How can a small protein grip a surface that mixes oily side chains, exposed backbone and positive charges? It must cover nonpolar patches while finding partners for any polar groups it shields from water. Here a 63-residue minibinder faces that problem on a 3-hydroxyacyl-ACP dehydratase from Spirosoma.

Target sequence: MQPFLHQTGFYTIRTCTGDRQQLRATICFNRDHTIYAGHFPDRPITPGVCLYQLVKEIGMLGWQLPLRLLRAGSMKFLRLVPPTDPDIIVSLRADWTDETTVSVAATVQSGEHVAGKFQVVFSTLSYS

Starting binder: QSYSYRFEYEDDPEENIEILTIEEDYGPDDPIRYTLKPSPDRLTIIIENLKTGKRTRYTFPAQ

A model of the two together, with the target as the first chain:
């Protein structure tokens, strides 16, 4: 699986640090992306599904592993994120239940506010 | 500041596809359903307004 939002310039990464147990990244969304013309005219807001995909992609990039969603325990969308918000902070905490399965607790933060919270389980196995 | 949401997850390991459907409510005029379809060569996001039925498909990379 590829980090397609990153590869196509939907967001840029300023920093990404961490280890196998935790990642922290700072990113900016691309306000000129065509998705914002339709979501929503004159009020651009990052789709909530893109916040989830961002978390998955930071995991893939930071751990240098493919990730496939096995389970979603929760997804909470707590604040709207305009693409013009300054540096967005993505934080992942990992609990590796075995070599290829990781339980992830993640937040996406804009300024002082958590905008998204996710509890998900990924596999690092690619489909064959 | 929580928004209404519902999600469904569908896994198809033979097709190398995971499908995540999320419904978000951006106000009375914008009840939105997203479908996220990652695949080996692209990511597809479908955005549907459940009130109007307008449906827009985005691919990454664009087609």
């Amino acid at each position: 699986m590829q980090p397609f939002l990153h590869q196509t310039g939907f967001y840029t990464i300023r920093t990404c640090t961490g280890d196998r147990q935790q990642l922290r990244a700072t990113i900016c969304f691309n306000r000129d992306h065509t998705i914002y013309a339709g979501h929503f005219p004159d009020r651009p807001i990052t789709p909530g599904v893109c916040l989830y995909q961002l978390v998955k992609e930071i995991g893939m990039l930071g751990w240098q592993l493919p990730l496939r969603l096995l389970r979603a325990g929760s997804m909470k969308f707590l604040r709207l994120v305009p693409p013009t918000d300054p540096d967005i902070i993505v934080s992942l905490r990992a609990d590796w239940t075995d070599e290829t399965t990781v339980s992830v607790a993640a937040t996406v933060q804009s300024g002082e506010h958590v905008a998204g919270k996710f509890q998900v389980v990924f596999s690092t196995l690619s489909y064959s | 500041q929580s928004y209404s949401y519902r999600f469904e997850y569908e896994d198809d390991p033979e097709e190398n596809i995971e499908i995540l459907t999320i419904e978000e409510d951006y106000g009375p005029d914008d009840p939105i359903r997203y479908t996220l379809k990652p695949s080996p060569d692209r990511l597809t996001i479908i955005i549907e307004n459940l009130k109007t039925g307008k449906r827009t498909r985005y691919t990454f990379p664009a087609q």

All structures and outcomes below are predictions from a model, with no experimental test behind them. Each candidate is built from and compared with the working design, the best so far, and its changes carry forward only if it ranks higher. Residues belong to the binder unless marked as the target's.

## Candidate 1

Q: What does p.Asn16Arg + p.Ile22Glu do to the starting design?

A: Predicted binding is about the same. Arg16 loses asparagine's contact with target Tyr127, and Glu22 loses isoleucine's packing against target Val49 and Phe77. The binder shifts, and new contacts, including Ile17 with target Leu69, may compensate.

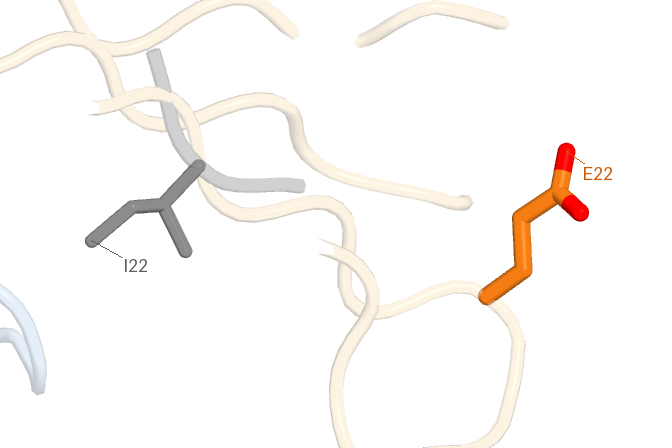
The change p.Ile22Glu, with the old binder overlaid on the new pose; old side chains are gray, new ones orange and target residues blue, though none is near enough to appear here. These views use one predicted model apiece and draw its polar contacts as dashes; the text follows the consensus of the predictions, so the two can differ.

## Candidate 2

Q: How does p.Phe7Leu + p.Leu20Phe fare?

A: It ranks about level. Leu7 still meets target Ala72. The larger Phe20 keeps target Tyr52 and Met75 and also reaches target Val49 and Leu69, without evident benefit to the pair.

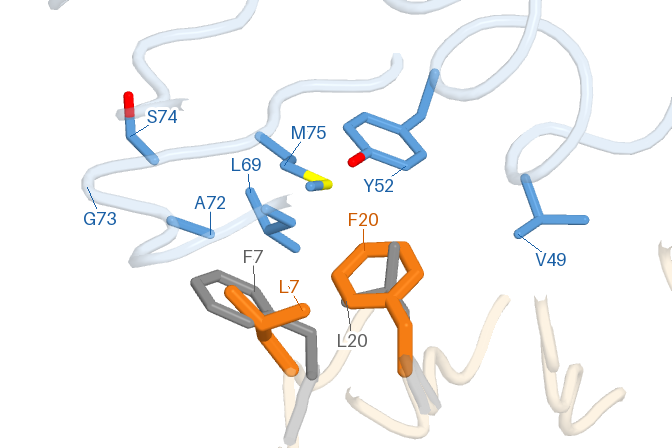
The changes p.Phe7Leu + p.Leu20Phe near target Val49, Tyr52, Leu69, Ala72 and Met75.

## Candidate 3

Q: What follows from p.Glu18Ala + p.Phe60Asp?

A: Predicted binding is weaker. Ala18 loses the salt bridge to target Lys56 and the hydrogen bond to target Leu69's backbone. Asp60 hydrogen-bonds to target Thr8 but leaves target Leu5 and His33. A charge in this oily patch is plausibly costly, though neither change is isolated.

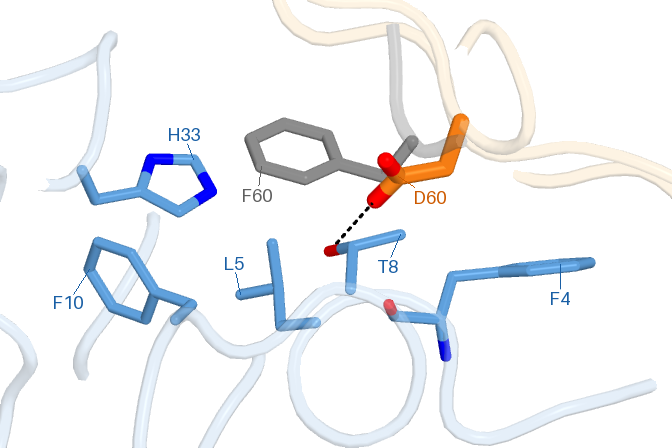
The change p.Phe60Asp among target Phe4, Leu5, Thr8 and His33.

## Candidate 4

Q: Where does p.Ile17Tyr + p.Tyr26His rank?

A: Roughly alongside the working design. His26 gives up tyrosine's packing against target His39, Phe40, Ile45 and Leu80 and its hydrogen bond to target Gly48's backbone. Tyr17 settles against target Met1 and Tyr127, perhaps offsetting this.

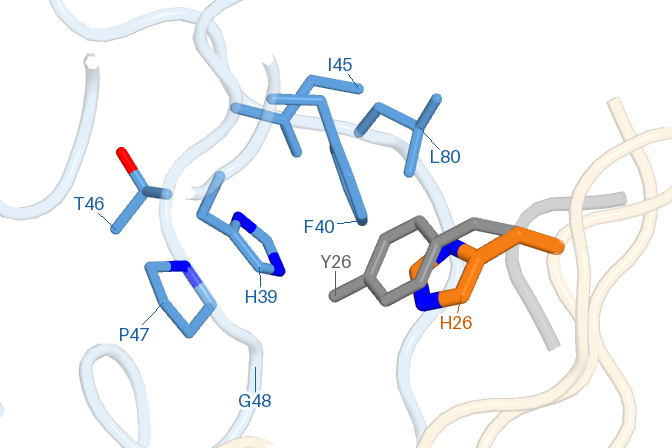
The change p.Tyr26His near target His39, Phe40, Ile45, Gly48 and Leu80.

## Candidate 5

Q: What is the effect of p.Ile32Lys + p.Ser39Glu?

A: The computed effect is negligible. Lys32 retains contact with target Phe40, presumably through its hydrocarbon stem. Position 39 only grazes target Met1 and Phe4, before and after.

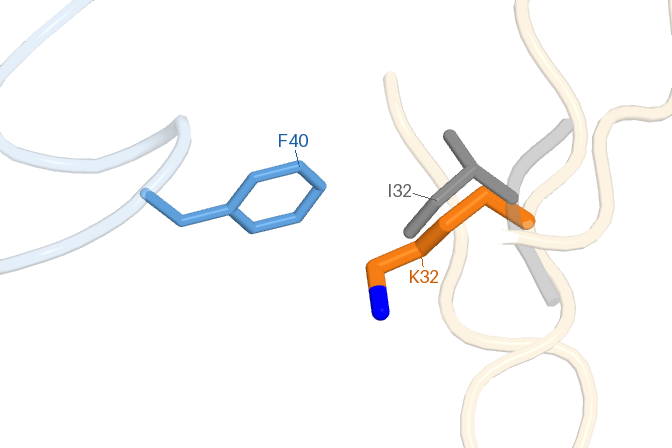
The change p.Ile32Lys beside target Phe40.

## Candidate 6

Q: How does p.Asn16Tyr + p.Glu18Tyr compare?

A: Its rank is similar. Tyr18 replaces the salt bridge to target Lys56 with a hydrogen bond and still lies against target Arg68 and Leu69, which may suffice. Tyr16 only brushes target Tyr127.

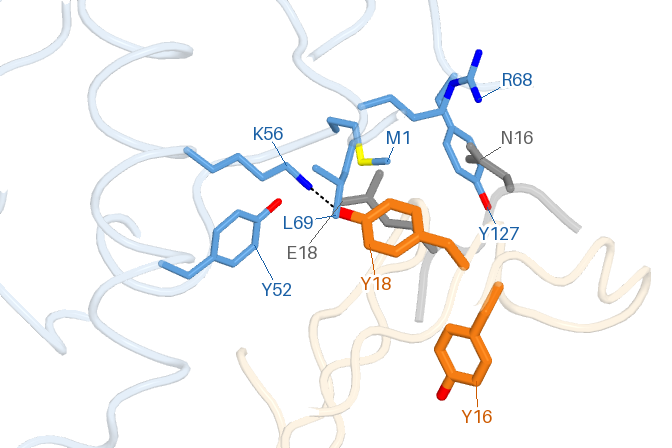
The changes p.Asn16Tyr + p.Glu18Tyr near target Lys56, Arg68, Leu69 and Tyr127.

## Candidate 7

Q: What happens with p.Gln1Met + p.Ser2Asp?

A: Predicted binding hardly moves. Old and new residues alike only skim the target around its Leu78, so their chemistry probably matters little.

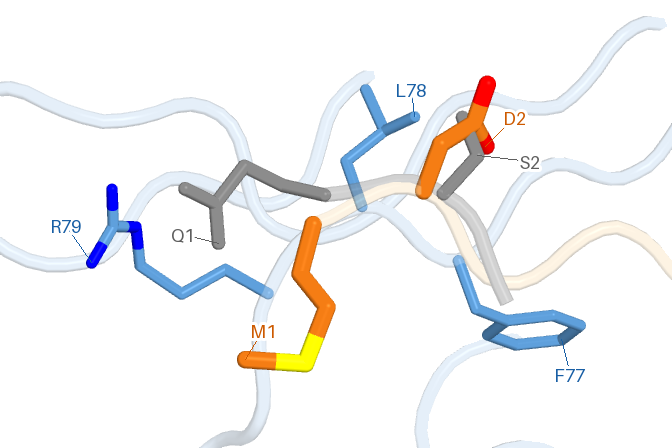
The changes p.Gln1Met + p.Ser2Asp near target Phe77, Leu78 and Arg79.

## Candidate 8

Q: What does p.Tyr3Phe + p.Leu43Gln do?

A: It is predicted to impair binding. Phe3 touches target Phe77 but loses the backbone hydrogen bond to it, along with packing against target Leu78, Arg79 and Leu80. Polar Gln43 keeps target Phe4 but loses target Leu5 and Gln53. Either loss could be responsible.

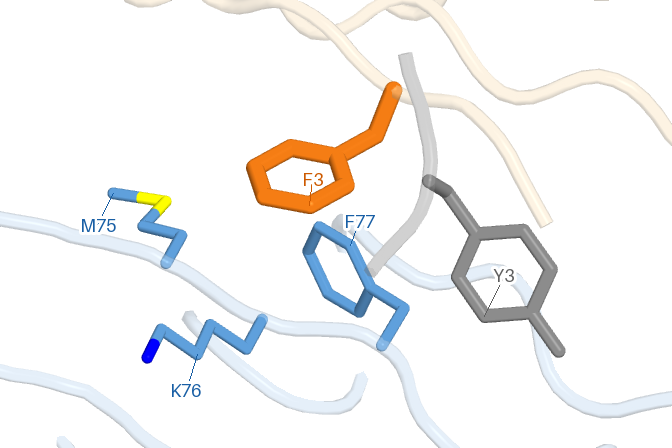
The change p.Tyr3Phe near target Met75, Lys76 and Phe77, old binder overlaid.

## Candidate 9

Q: How does p.Glu18Trp + p.Leu20Ile fare?

A: It ranks about the same. Trp18 keeps only packing against target Leu69, while Ile20 trades target Tyr52 and Met75 for target Val49. The contacts do not explain why losing glutamate's polar bonds is tolerated.

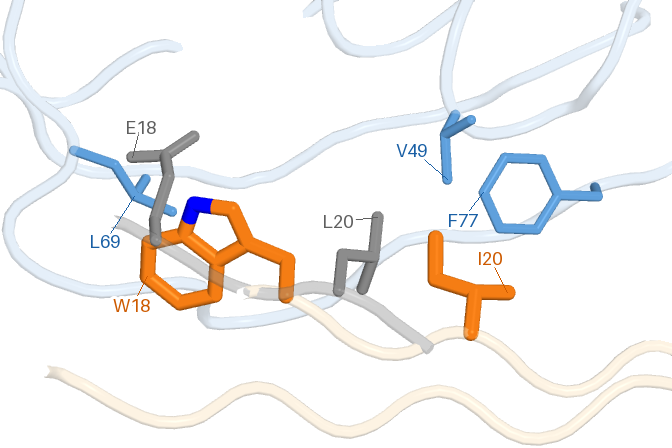
The changes p.Glu18Trp + p.Leu20Ile near target Val49, Leu69 and Phe77, old binder overlaid.

## Candidate 10

Q: What follows from p.Gln1Gly + p.Phe7Gln?

A: Predicted binding is stronger, and both changes enter the working design. Gly1 has no lasting contact, and Gln7 leaves target Ala72 to graze target Arg68. Nearby contacts rearrange, with Tyr3 and Ile22 reaching target Met75, but none clearly accounts for the gain.

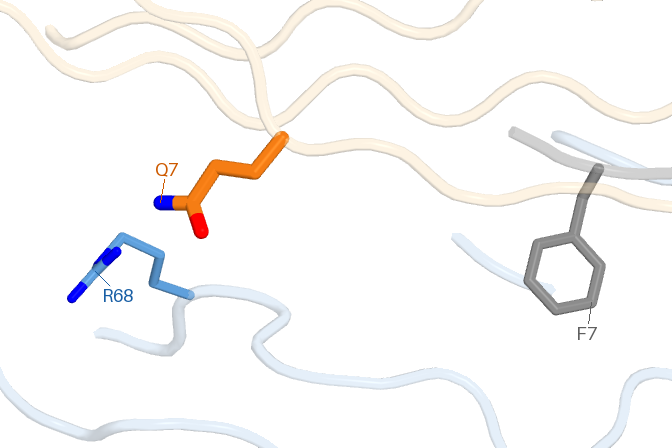
The change p.Phe7Gln near target Arg68, old binder overlaid.

## Candidate 11

Q: Where does p.Leu20Ile + p.Tyr58Leu rank?

A: It ranks lower. Ile20 keeps target Tyr52 and Leu69 but loses target Met75. Leu58 still meets target Ile35, while Ile47 no longer does. Since Ile20 is tolerated in candidate 9, removing the ring at 58 may matter more, though the backgrounds differ.

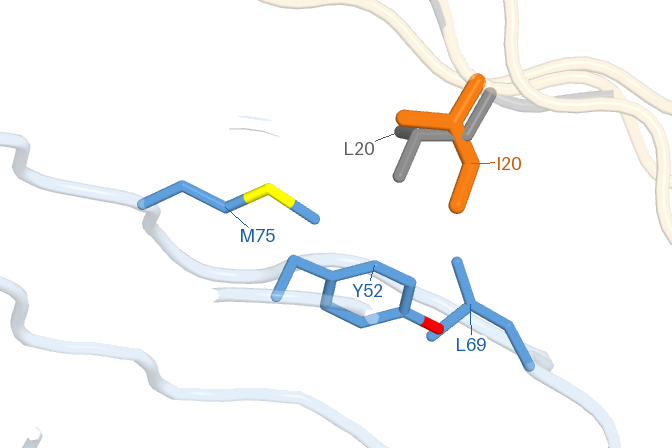
The change p.Leu20Ile among target Tyr52, Leu69 and Met75.

## Candidate 12

Q: What is the effect of p.Tyr5Arg + p.Tyr58Phe?

A: Predicted binding is essentially unchanged. Arg5 loses tyrosine's packing against target Leu69 and Leu70 and its hydrogen bond to the backbone there. Phe58 keeps target Ile35 and adds target Thr34. Loss and gain may cancel.

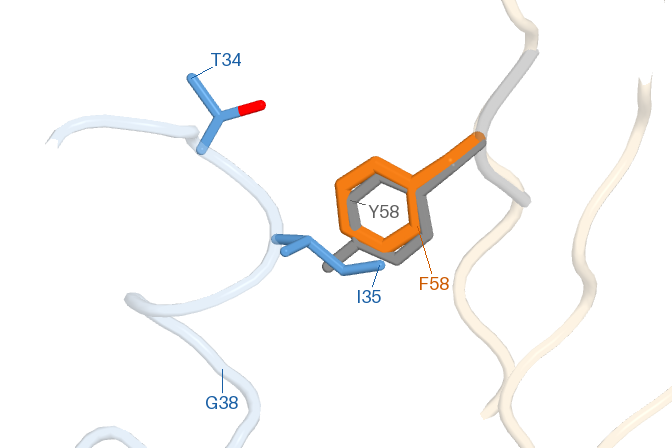
The change p.Tyr58Phe near target Thr34, Ile35 and Gly38.

## Candidate 13

Q: What happens with p.Pro40Tyr + p.Leu43Lys?

A: Predicted binding is much weaker. Lys43 gains target Met1 but, like Gln43, loses target Leu5 and Gln53, suggesting that this spot suits a nonpolar side chain. Position 40 scarcely meets the target either way, but removing proline may unsettle its loop.

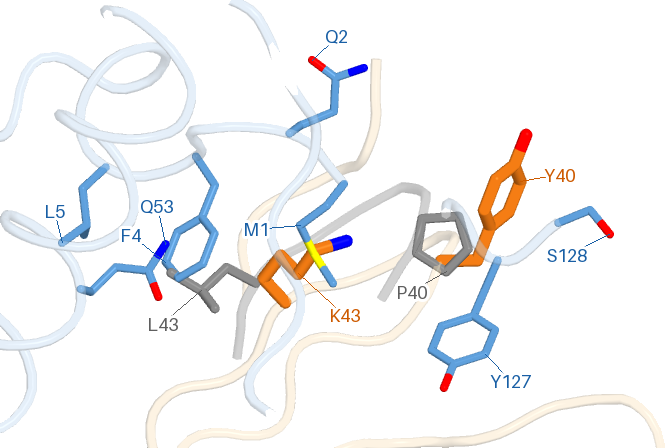
The changes p.Pro40Tyr + p.Leu43Lys near target Met1, Phe4, Leu5, Gln53 and Tyr127.

## Candidate 14

Q: How does p.Glu18His + p.Ile45Leu compare?

A: It ranks about level. Leu45 preserves the oily contact with target Val49. His18 loses hydrogen bonds to target Tyr127 and target Leu69's backbone, again suggesting that glutamate is dispensable here.

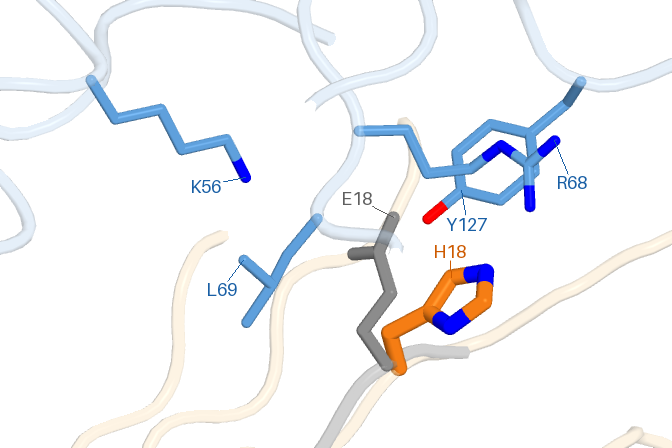
The change p.Glu18His near target Lys56, Arg68, Leu69 and Tyr127.

## Candidate 15

Q: What does p.Leu20Val + p.Asp30Tyr do?

A: Little changes in predicted binding. The shorter Val20 hardly reaches target Tyr52, Leu69 and Met75. Tyr30 keeps target Phe40 but forfeits a salt bridge to target Arg43. New packing by Tyr5 and Tyr9 may compensate.

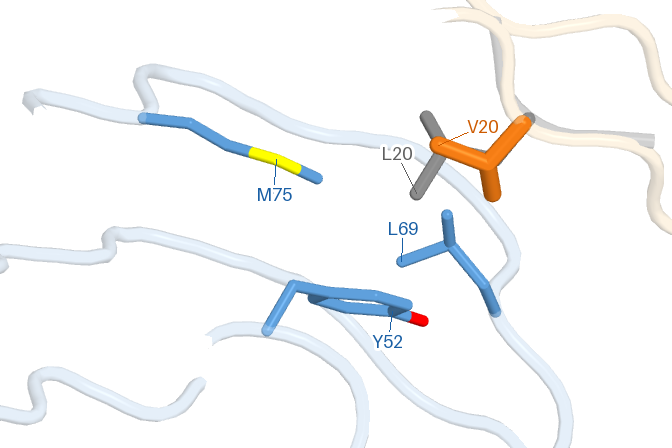
The change p.Leu20Val near target Tyr52, Leu69 and Met75.

## Candidate 16

Q: How does p.Glu24Leu + p.Tyr58Phe fare?

A: The pair is computed to be favorable and joins the working design. Leu24 stays against target Phe77, while Tyr34 takes over glutamate's hydrogen bond to target Gly48's backbone. Phe58 again adds target Thr34. Shedding polar groups may make burial easier, though neither change is tested alone.

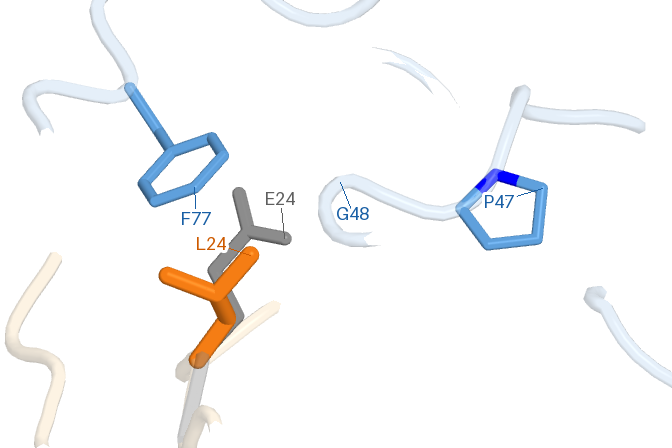
The change p.Glu24Leu near target Pro47, Gly48 and Phe77.

## Candidate 17

Q: What follows from p.Ile22Phe + p.Pro40Phe?

A: The result is computed to be unfavorable. Phe22 meets target Val49 and Phe77 as isoleucine does, and position 40 still grazes target Phe4. The contacts offer no explanation; crowding at 22 or losing proline's rigidity might contribute.

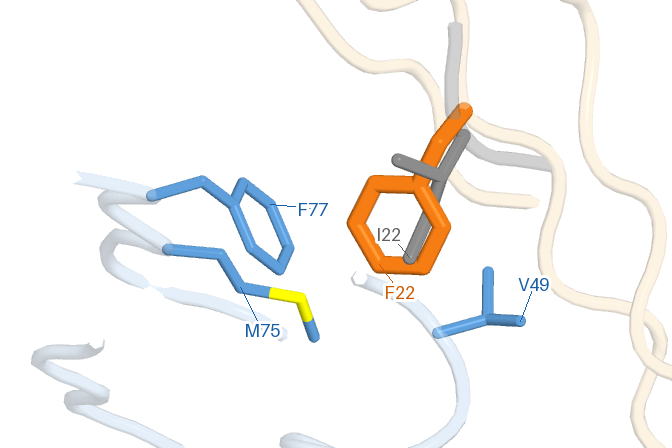
The change p.Ile22Phe among target Val49, Met75 and Phe77.

## Candidate 18

Q: Where does p.Asn16Trp + p.Phe60Leu rank?

A: It ranks far lower. Trp16 keeps target Tyr127, but Leu60 loses target Phe4 and Leu5, and Tyr26 loses target His39, Phe40 and Ile45. Together with candidate 3, this suggests that position 60 needs a broad ring as well as oiliness, although Trp16 may contribute.

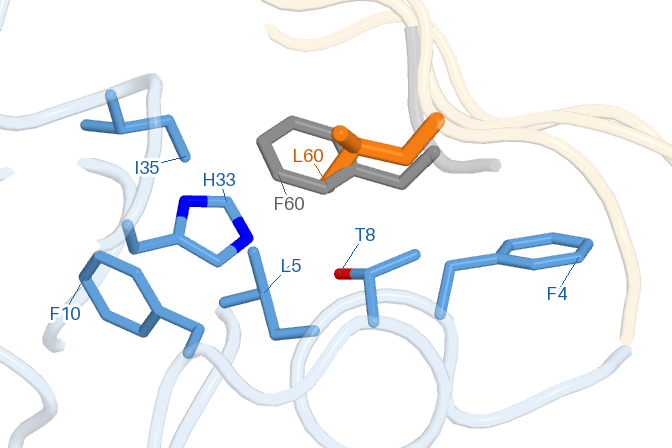
The change p.Phe60Leu among target Phe4, Leu5, Thr8 and His33.

## Candidate 19

Q: What is the effect of p.Ser4Leu + p.Tyr9Phe?

A: It is predicted to improve binding, and both changes are kept. Leu4 rests on target Phe77, where serine has no lasting contact. Phe9 lies along target Leu69, Leu70, Arg71 and Ala72, a strand that tyrosine only brushes. This added nonpolar cover plausibly helps, as may Tyr3's restored backbone hydrogen bond with target Phe77.

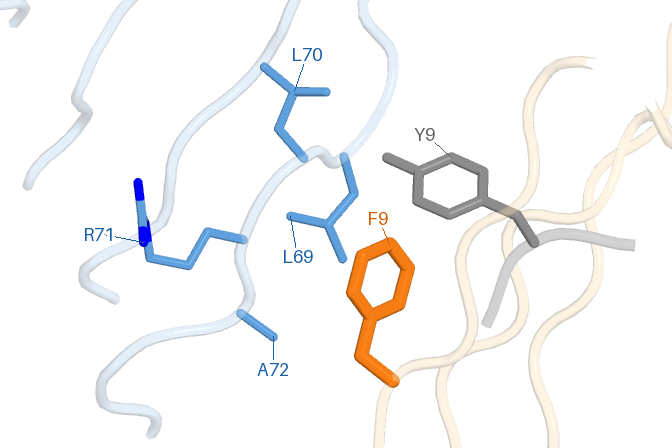
The change p.Tyr9Phe near target Leu69, Leu70, Arg71 and Ala72, old binder overlaid.

## What the target wants

Candidate 19 is the best design overall, ranking far higher than the start, with a confidently predicted interface. It carries p.Gln1Gly + p.Ser4Leu + p.Phe7Gln + p.Tyr9Phe + p.Glu24Leu + p.Tyr58Phe.

Final binder: GSYLYRQEFEDDPEENIEILTIELDYGPDDPIRYTLKPSPDRLTIIIENLKTGKRTRFTFPAQ

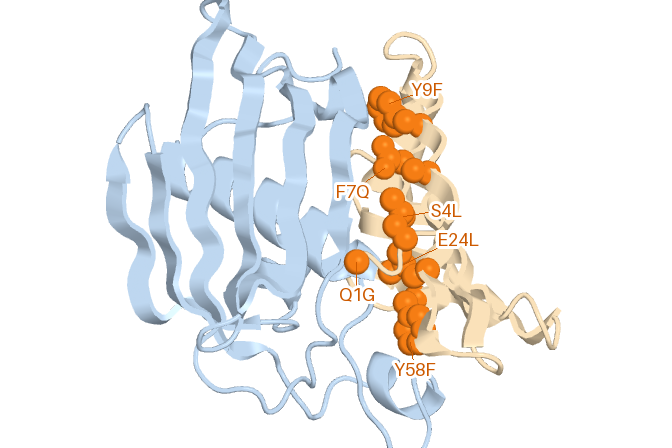
The final complex, target pale blue and binder pale orange, with side chains that differ from the start as orange spheres.

Because changes come in pairs, preferences at single positions are inferences. The predictions most clearly favor aliphatic Leu43 and aromatic Phe60 against target Phe4 and Leu5. They also favor leucines at 4 and 24 on target Phe77, Phe9 along target Leu69 to Ala72, and Phe58 on target Thr34 and Ile35.

In the final model, polar groups pair with the target's backbone: Tyr3 with target Phe77, Gln7 with target Ala72 and Gly73, and Tyr26 with target Gly48. Tyr34, Leu36 and Ile47 also line the interface but are never varied, while positions 18 and 20 tolerate several side chains.

The predictions favor avoiding polar or charged residues at 43, loss of the ring at 58 or 60, and bulky aromatics in place of Pro40 or possibly Ile22.